Engineer: The target is a putative pterin-4-alpha-carbinolamine dehydratase from Anaerolinea thermolimosa: MPDLHLMKCVPCHGQVLPLTRDEITSLLPQVGTWNLVEERGELRLQRRVKTSGFRGAIKLANQIAEIAEQEDHHPSMLVEYGWLTITWWTHAIGGLHKNDFIMAAKTDQLIEDLR

The starting nanobody, numbered sequentially like the target: QVQLQESGGGLVQAGGSLRLSCAASGGDFYLGEMAWFRQAPGKAREFAAGITRNGDSIDYEDSVKGRFTISRDNAKNTMYLQMNSLKPEDTAVYYCAASPIIYEGRLRIGDLYDYWGKGTQVTVSS

Co-folded model of the target and the binder:
Amino acid sequence: MPDLHLMKCVPCHGQVLPLTRDEITSLLPQVGTWNLVEERGELRLQRRVKTSGFRGAIKLANQIAEIAEQEDHHPSMLVEYGWLTITWWTHAIGGLHKNDFIMAAKTDQLIEDLR
Amino acid sequence: QVQLQESGGGLVQAGGSLRLSCAASGGDFYLGEMAWFRQAPGKAREFAAGITRNGDSIDYEDSVKGRFTISRDNAKNTMYLQMNSLKPEDTAVYYCAASPIIYEGRLRIGDLYDYWGKGTQVTVSS
Repeated sequence: MPDLHLMKCVPCHGQVLPLTRDEITSLLPQVGTWNLVEERGELRLQRRVKTSGFRGAIKLANQIAEIAEQEDHHPSMLVEYGWLTITWWTHAIGGLHKNDFIMAAKTDQLIEDLR
Repeated sequence: QVQLQESGGGLVQAGGSLRLSCAASGGDFYLGEMAWFRQAPGKAREFAAGITRNGDSIDYEDSVKGRFTISRDNAKNTMYLQMNSLKPEDTAVYYCAASPIIYEGRLRIGDLYDYWGKGTQVTVSS
């Protein structure tokens, strides 16, 4: 199976349906560090990452912003002292698209490379 | 596919203790929610205790609160139910349930769980 972190995001319109439960389950093994959470009837991929203080959280958020701009697909991020929470979802379809899994995998690779 | 296997059931005297285990296998991803449900003879299956992956949310049915303790060991992919001060009313088949999805505040809702074990019998005698 192709590695998600090597893939490119594709444009996604509001007419595209969110991934089914079965499709999500097949992709989860590649992003096993992420929680699958339900908010207001919509699924999200969420990871909370420990960082070096508040500045560390801001620095990581900026690095994730760079890959988000490169792929034209953007997360929500919550910056706290010592933590960054990253949430991937596709607003236009109100749920998860393969792009969200691609971006979660790229986020994991970014974090791994910073070690 | 995720498979759940319960163990630790058996016969115990009232006032005694048992520790149930539920081992999860067959997946390379975390289960977001896990719970114990129980079904007494002639009764509907009911929620007993539930827990999220990192322990941020734990819930207990009122009749077991203070006597049962749910926990999980993510490194072993195993959930536990420590049952103390057991009563004859605790006699039931205990089922492990799991979902990959965290449904905020809805641990008690059986229909939200995708995976179910076959159950383990707990019998509490007077």

Analyst: All structures and binding outcomes here are computed, and none has been checked by experiment.

Engineer: What is your verdict on the binder's Y103->V + R106->H in CDR3: help, hindrance or neither?

Analyst: A large predicted hindrance. Y103 packs against the target's E38, and R106 forms a salt bridge with it. The variant has no reliable pose, perhaps because a short valine and a mostly neutral histidine cannot replace those contacts.

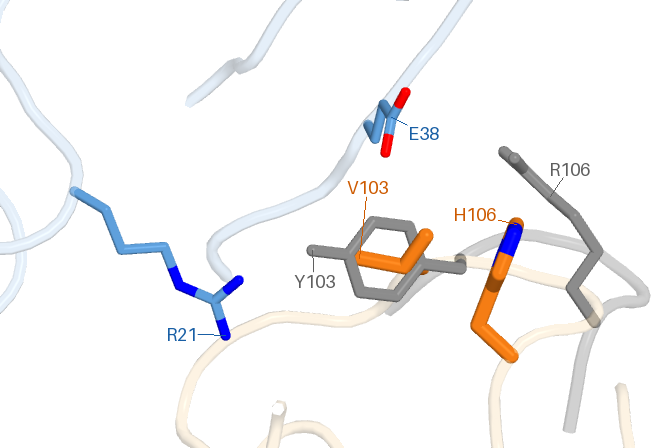
Y103->V + R106->H near R21 and E38, with old side chains gray, new ones orange and target residues blue. Only one of the repeated predictions is pictured each time, with dashes for its possible hydrogen bonds; the text follows the consensus of the predictions, so the two can differ.

Engineer: Does Y30->F in CDR1 + R53->P in CDR2 strengthen binding?

Analyst: No, predicted binding weakens greatly. Y30 only grazes the target's G32, and R53 brushes T33 through N35. No dependable pose emerges. Proline may distort the loop, but this trial cannot separate the mutations.

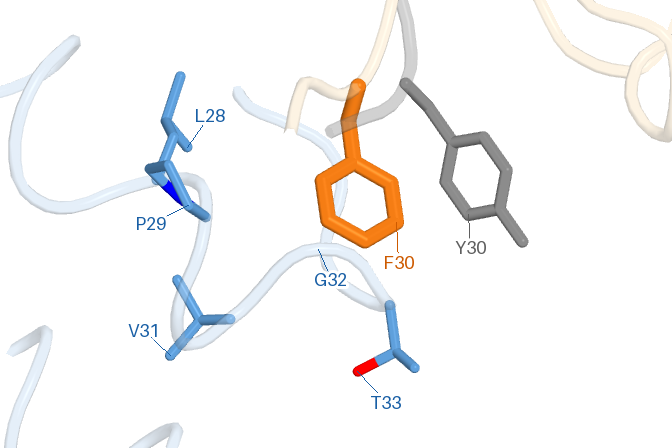
Y30->F overlaid on the earlier pose, near target L28 through T33.

Engineer: Is Y30->L + D114->E likely to make the binder stickier?

Analyst: No, predicted binding is about unchanged, so the starting design stays. Leucine grazes the target's G32 as tyrosine does, and glutamate in CDR3 preserves the charge and the salt bridge to the target's R21.

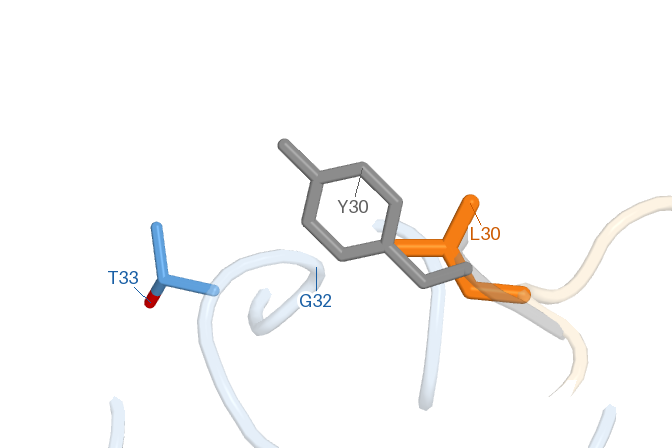
Y30->L beside target G32 and T33.

Engineer: Does N54->D + Y103->R make the binder less effective?

Analyst: No, it is predicted to be more effective, and both mutations carry forward. In CDR2, D54 gains a hydrogen bond to the target's N35, where asparagine had no stable contact. R103 retains the packing on the target's E38 and takes over the salt bridge from R106, though it sits near the like-charged R21. Either mutation could account for the gain.

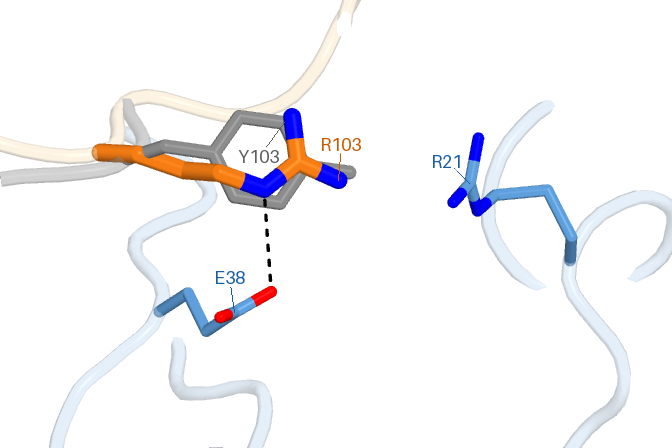
Y103->R near target R21 and E38.

Engineer: Would R53->H bind any differently from the best design so far?

Analyst: Yes, far more weakly in the prediction. R53 now hydrogen-bonds to the target's N35 and the backbone of G32. With histidine the pose becomes uncertain, suggesting that this site needs a longer, positively charged donor.

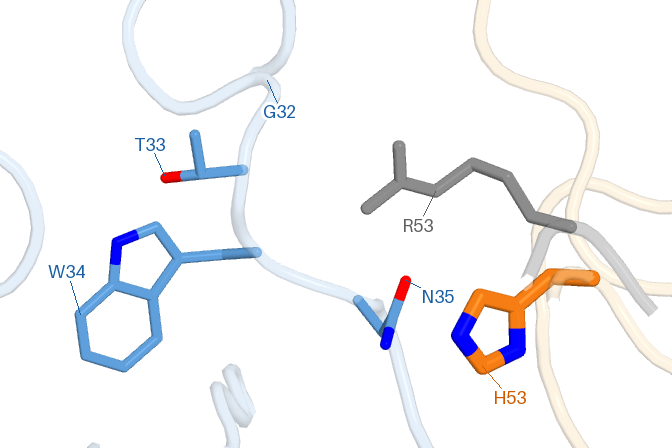
R53->H beside target G32 through N35.

Engineer: How do you judge Y30->W + R103->Y?

Analyst: A predicted hindrance. Tryptophan keeps Y30's packing on the target's L28 and adds G32, but loses the hydrogen bond to the W34 backbone. Y103 packs on the target's E38 without pairing charges, and R106 resumes that job. Either lost interaction could matter.

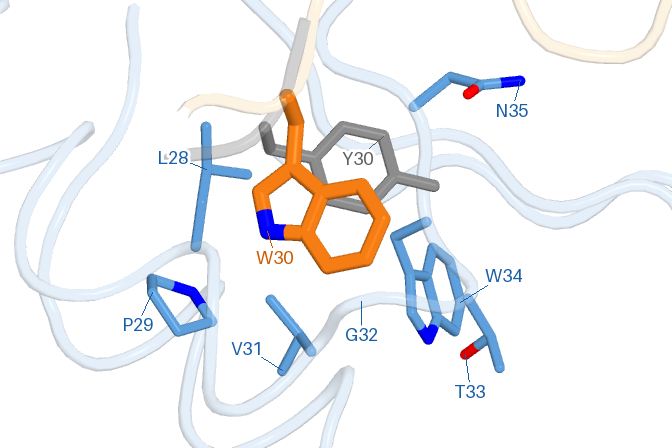
Y30->W beside target L28 through N35.

Engineer: Does D28->E + D54->S + R103->L bring stronger binding?

Analyst: No, modelled binding is much weaker, with no trustworthy pose. D28 in CDR1 rests against the target's P29, D54 bonds to N35, and R103 pairs with E38. Leucine cannot make that salt bridge, though all three mutations are suspects.

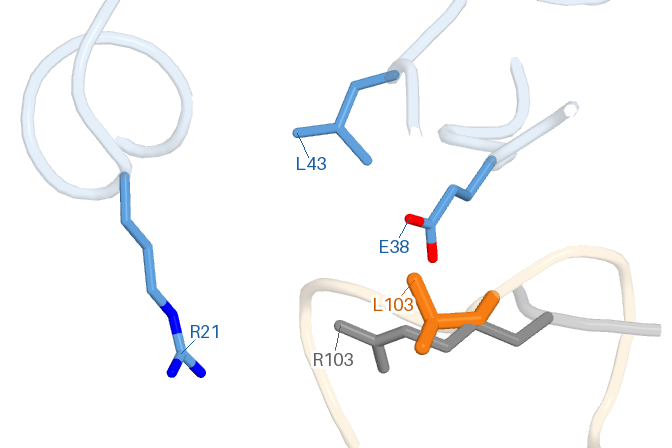
R103->L near target R21, E38 and L43.

Engineer: Should D54->E + D114->G make it stickier?

Analyst: No, it is expected to be far less sticky, and its placement is uncertain. Glycine removes the acid that pairs with the target's R21, while glutamate may be too long for D54's bond to the target's N35.

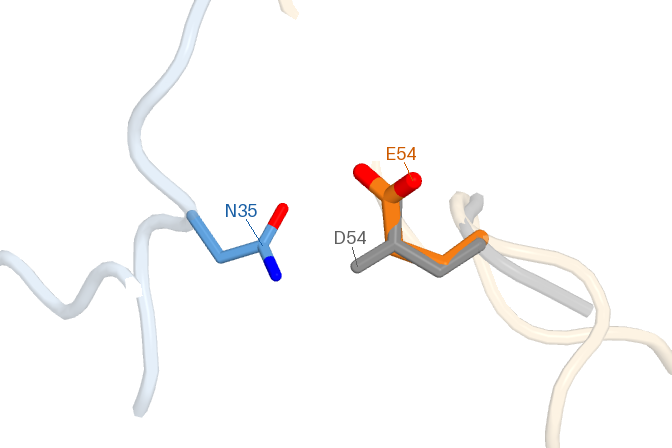
D54->E overlaid on the earlier pose, beside target N35.

Engineer: Does I102->V + D111->G, both in CDR3, reduce its effectiveness?

Analyst: Yes, greatly, by prediction. Valine keeps isoleucine's packing on the target's N35 and V37 and its backbone hydrogen bonds with L36 and E38. Neither residue at 111 makes steady contact. The binder's D28 slips off P29, but the contacts hardly explain so large a drop.

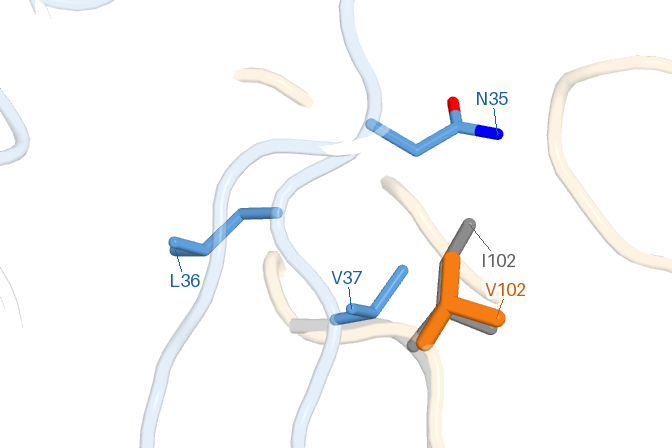
I102->V against target N35, L36 and V37.

Engineer: Would Y30->Q + D54->E + D114->R change binding?

Analyst: Yes, predicted binding is far weaker, without a credible pose. The mutations remove the ring lying on the target's L28, lengthen the acid bonded to N35, and turn R21's partner positive. Repulsion from R21 is one plausible cause.

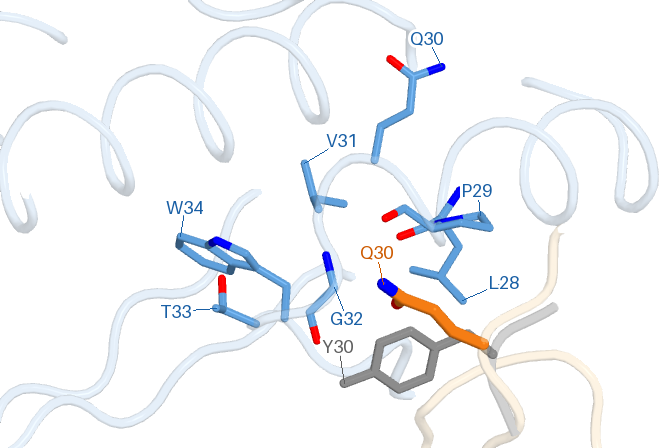
Y30->Q overlaid on the earlier pose, near target L28 through W34.

Engineer: Is S99->E in CDR3 a help or a hindrance?

Analyst: A large hindrance in the model. Serine has no lasting contact, whereas glutamate forms a salt bridge with the target's R21, and the binder's Y30 gains a hydrogen bond to the L36 backbone. Those favorable-looking contacts leave the loss unexplained.

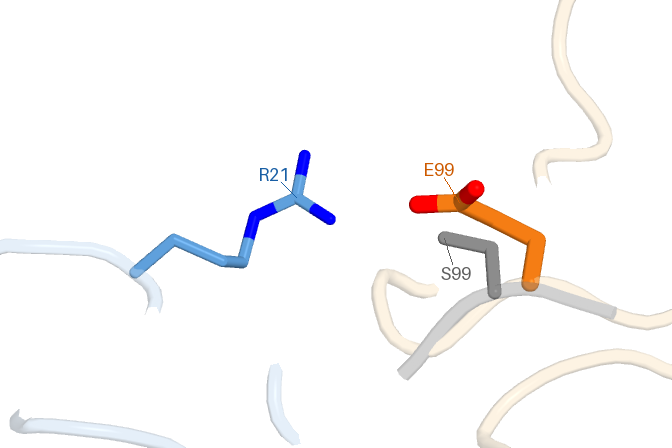
S99->E beside target R21.

Engineer: Does P100->I in CDR3 strengthen binding?

Analyst: Yes, stronger binding is predicted, and it is kept. Proline only skims the target's L28 and L36, while isoleucine packs against L36, probably covering that hydrophobic strand residue better. The binder's F29 also replaces Y30 against L28.

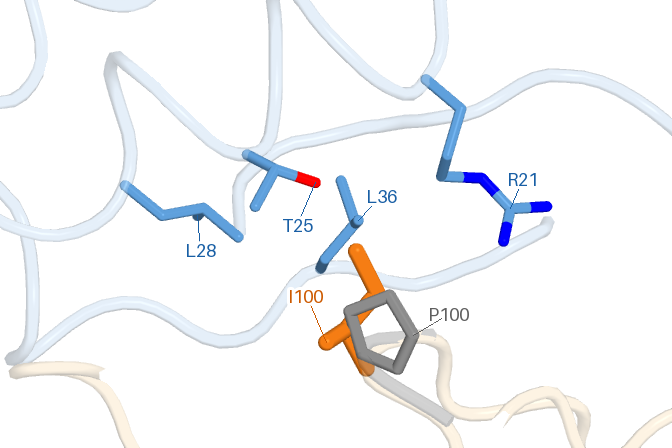
P100->I among target R21, T25, L28 and L36.

Engineer: Is F29->V + R53->K + S99->E likely to be stickier?

Analyst: Yes, it is predicted to be stickier, and all three carry forward. V29 gives up CDR1 packing on the target's T25, L28 and P29, while the binder's Y30 and I100 settle against L28. K53 keeps the hydrogen bonds to the target's G32 and N35, losing the one to W34. E99 pairs with R21, and the binder's R103 no longer crowds that charge. Since S99->E hurt alone, its effect seems to depend on its surroundings.

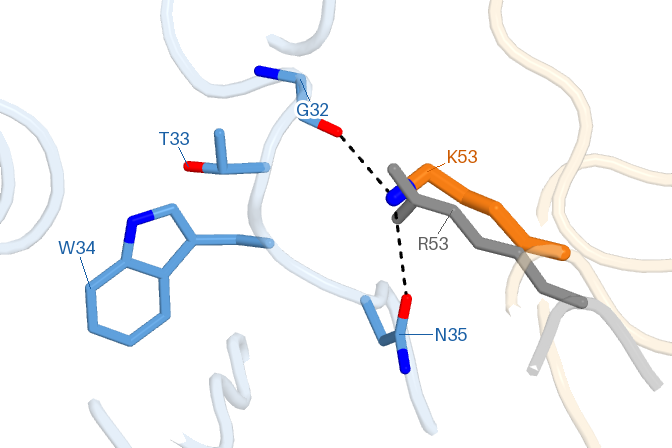
R53->K beside target G32 through N35.

Engineer: Does E99->V + I102->V make the binder less effective?

Analyst: Yes, the prediction is less effective. V99 loses the salt bridge to the target's R21, which again lies close to the binder's R103. The smaller V102 loses packing on the target's V37 and the backbone bond with E38.

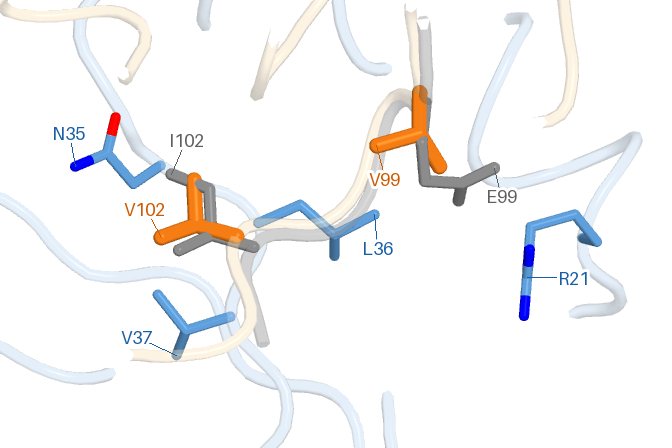
E99->V + I102->V near target R21 and N35 through V37.

Engineer: Would K53->M + I100->Y + R103->Y bind differently?

Analyst: Yes, much more weakly as modelled, with no settled pose. Methionine lacks lysine's donor for the target's G32 and N35, and Y103 lacks the charge for E38. Tyrosine may also be too bulky where I100 fits against the target's R21, L28 and L36.

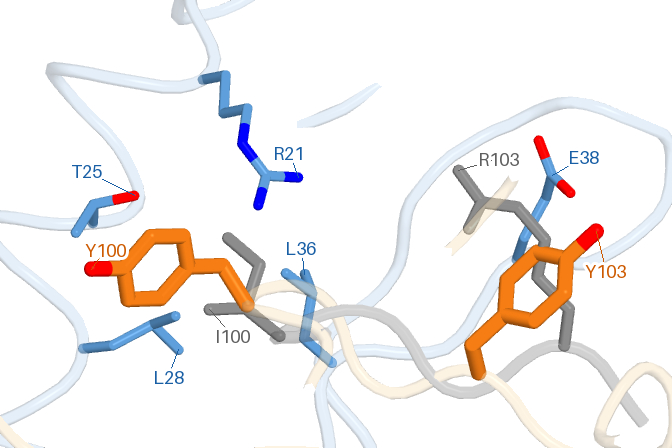
I100->Y + R103->Y overlaid on the earlier pose, near target R21, L28, L36 and E38.

Engineer: What is your verdict on D28->N + E99->S + I102->V?

Analyst: A predicted hindrance. N28 still rests on the target's P29, but S99 loses the R21 salt bridge, and V102 again loses V37 and the E38 backbone bond. The binder's D54 also lets go of N35, so the cost may be shared.

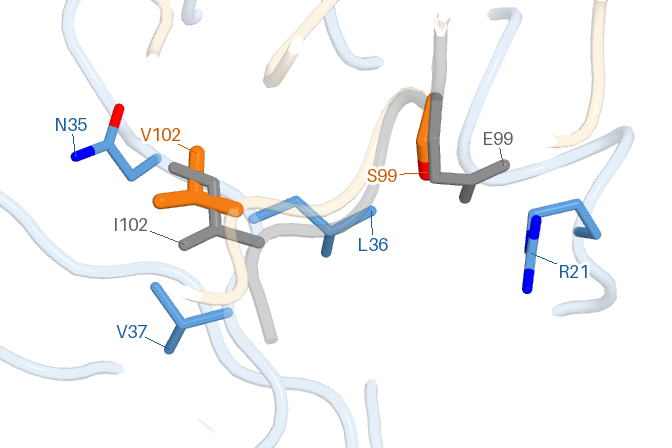
E99->S + I102->V near target R21 and N35 through V37.

Engineer: Does D28->L + Y30->N + I102->V give stronger binding?

Analyst: No, computed binding is far weaker. Residue 28 moves from the target's P29 to L28. N30 bonds to the target's G32, W34 and N35, but gives up tyrosine's packing and its bond to L36. V102 loses the same contacts as before. The binder's K53, D54 and E99 also lose bonds, suggesting that the new ones displace useful ones.

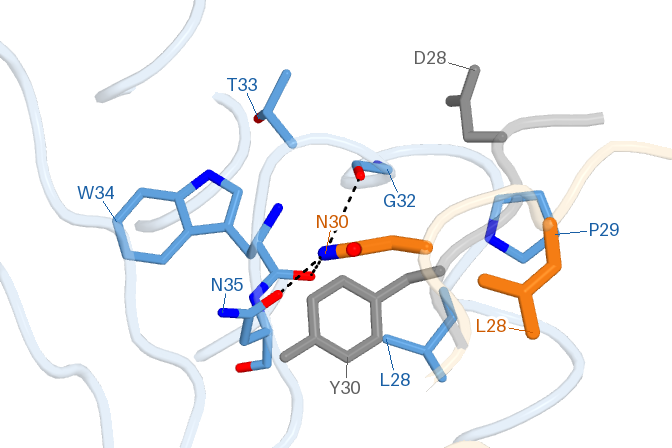
D28->L + Y30->N near target L28, P29 and G32 through N35, with the old binder overlaid on the new pose.

Engineer: Does S57->D in CDR2 + E104->R in CDR3 make it less effective?

Analyst: No, it is predicted to be more effective, and both are kept. Position 57 makes no steady contact either way, and R104 only brushes the target's N35, where glutamate had no stable contact. That does little to explain the gain.

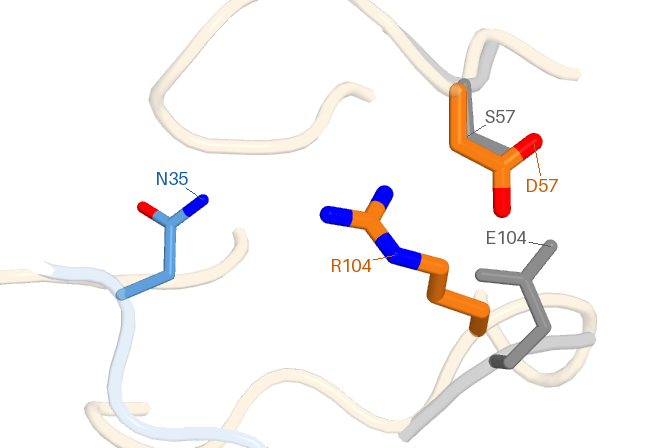
S57->D + E104->R, with target N35.

Engineer: Which design is best overall, and what does this target want?

Analyst: That last variant, with a confidently modelled interface and far better predicted binding than the start: QVQLQESGGGLVQAGGSLRLSCAASGGDVYLGEMAWFRQAPGKAREFAAGITKDGDDIDYEDSVKGRFTISRDNAKNTMYLQMNSLKPEDTAVYYCAAEIIIRRGRLRIGDLYDYWGKGTQVTVSS

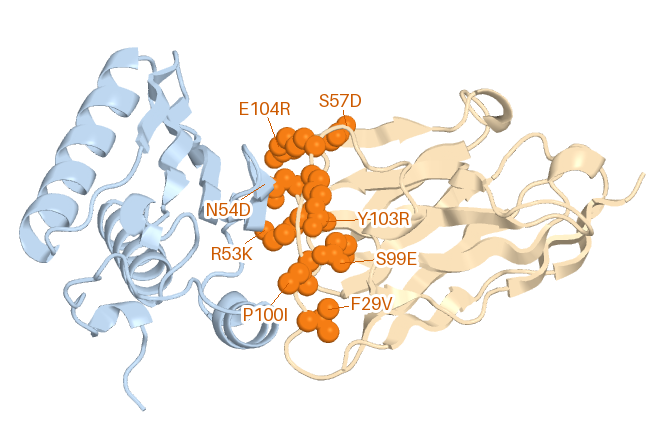
The final complex, with the target pale blue, the binder pale orange and side chains changed from the start as orange spheres.

Analyst: The predictions favor hydrophobic CDR3 residues along the target's N35 to E38 strand. The binder's I100 covers L28 and L36, I101 packs on L36 and L43, and I102 covers V37 while pairing backbones with the strand. Complementary charges flank them: R103 for the target's E38, and D114 and E99 for R21, although E99 hurt in an earlier setting.

Around the target's G32 to N35, they favor a long positive donor at binder position 53, aspartate at 54, and tyrosine at 30 for both packing and backbone bonds, with D28 resting on the target's P29.

They disfavor histidine at 53. Valine at 102 and loss of the acid at 114 also always accompany poorer predicted binding, though neither appears alone. An added salt bridge is no guarantee of a better prediction.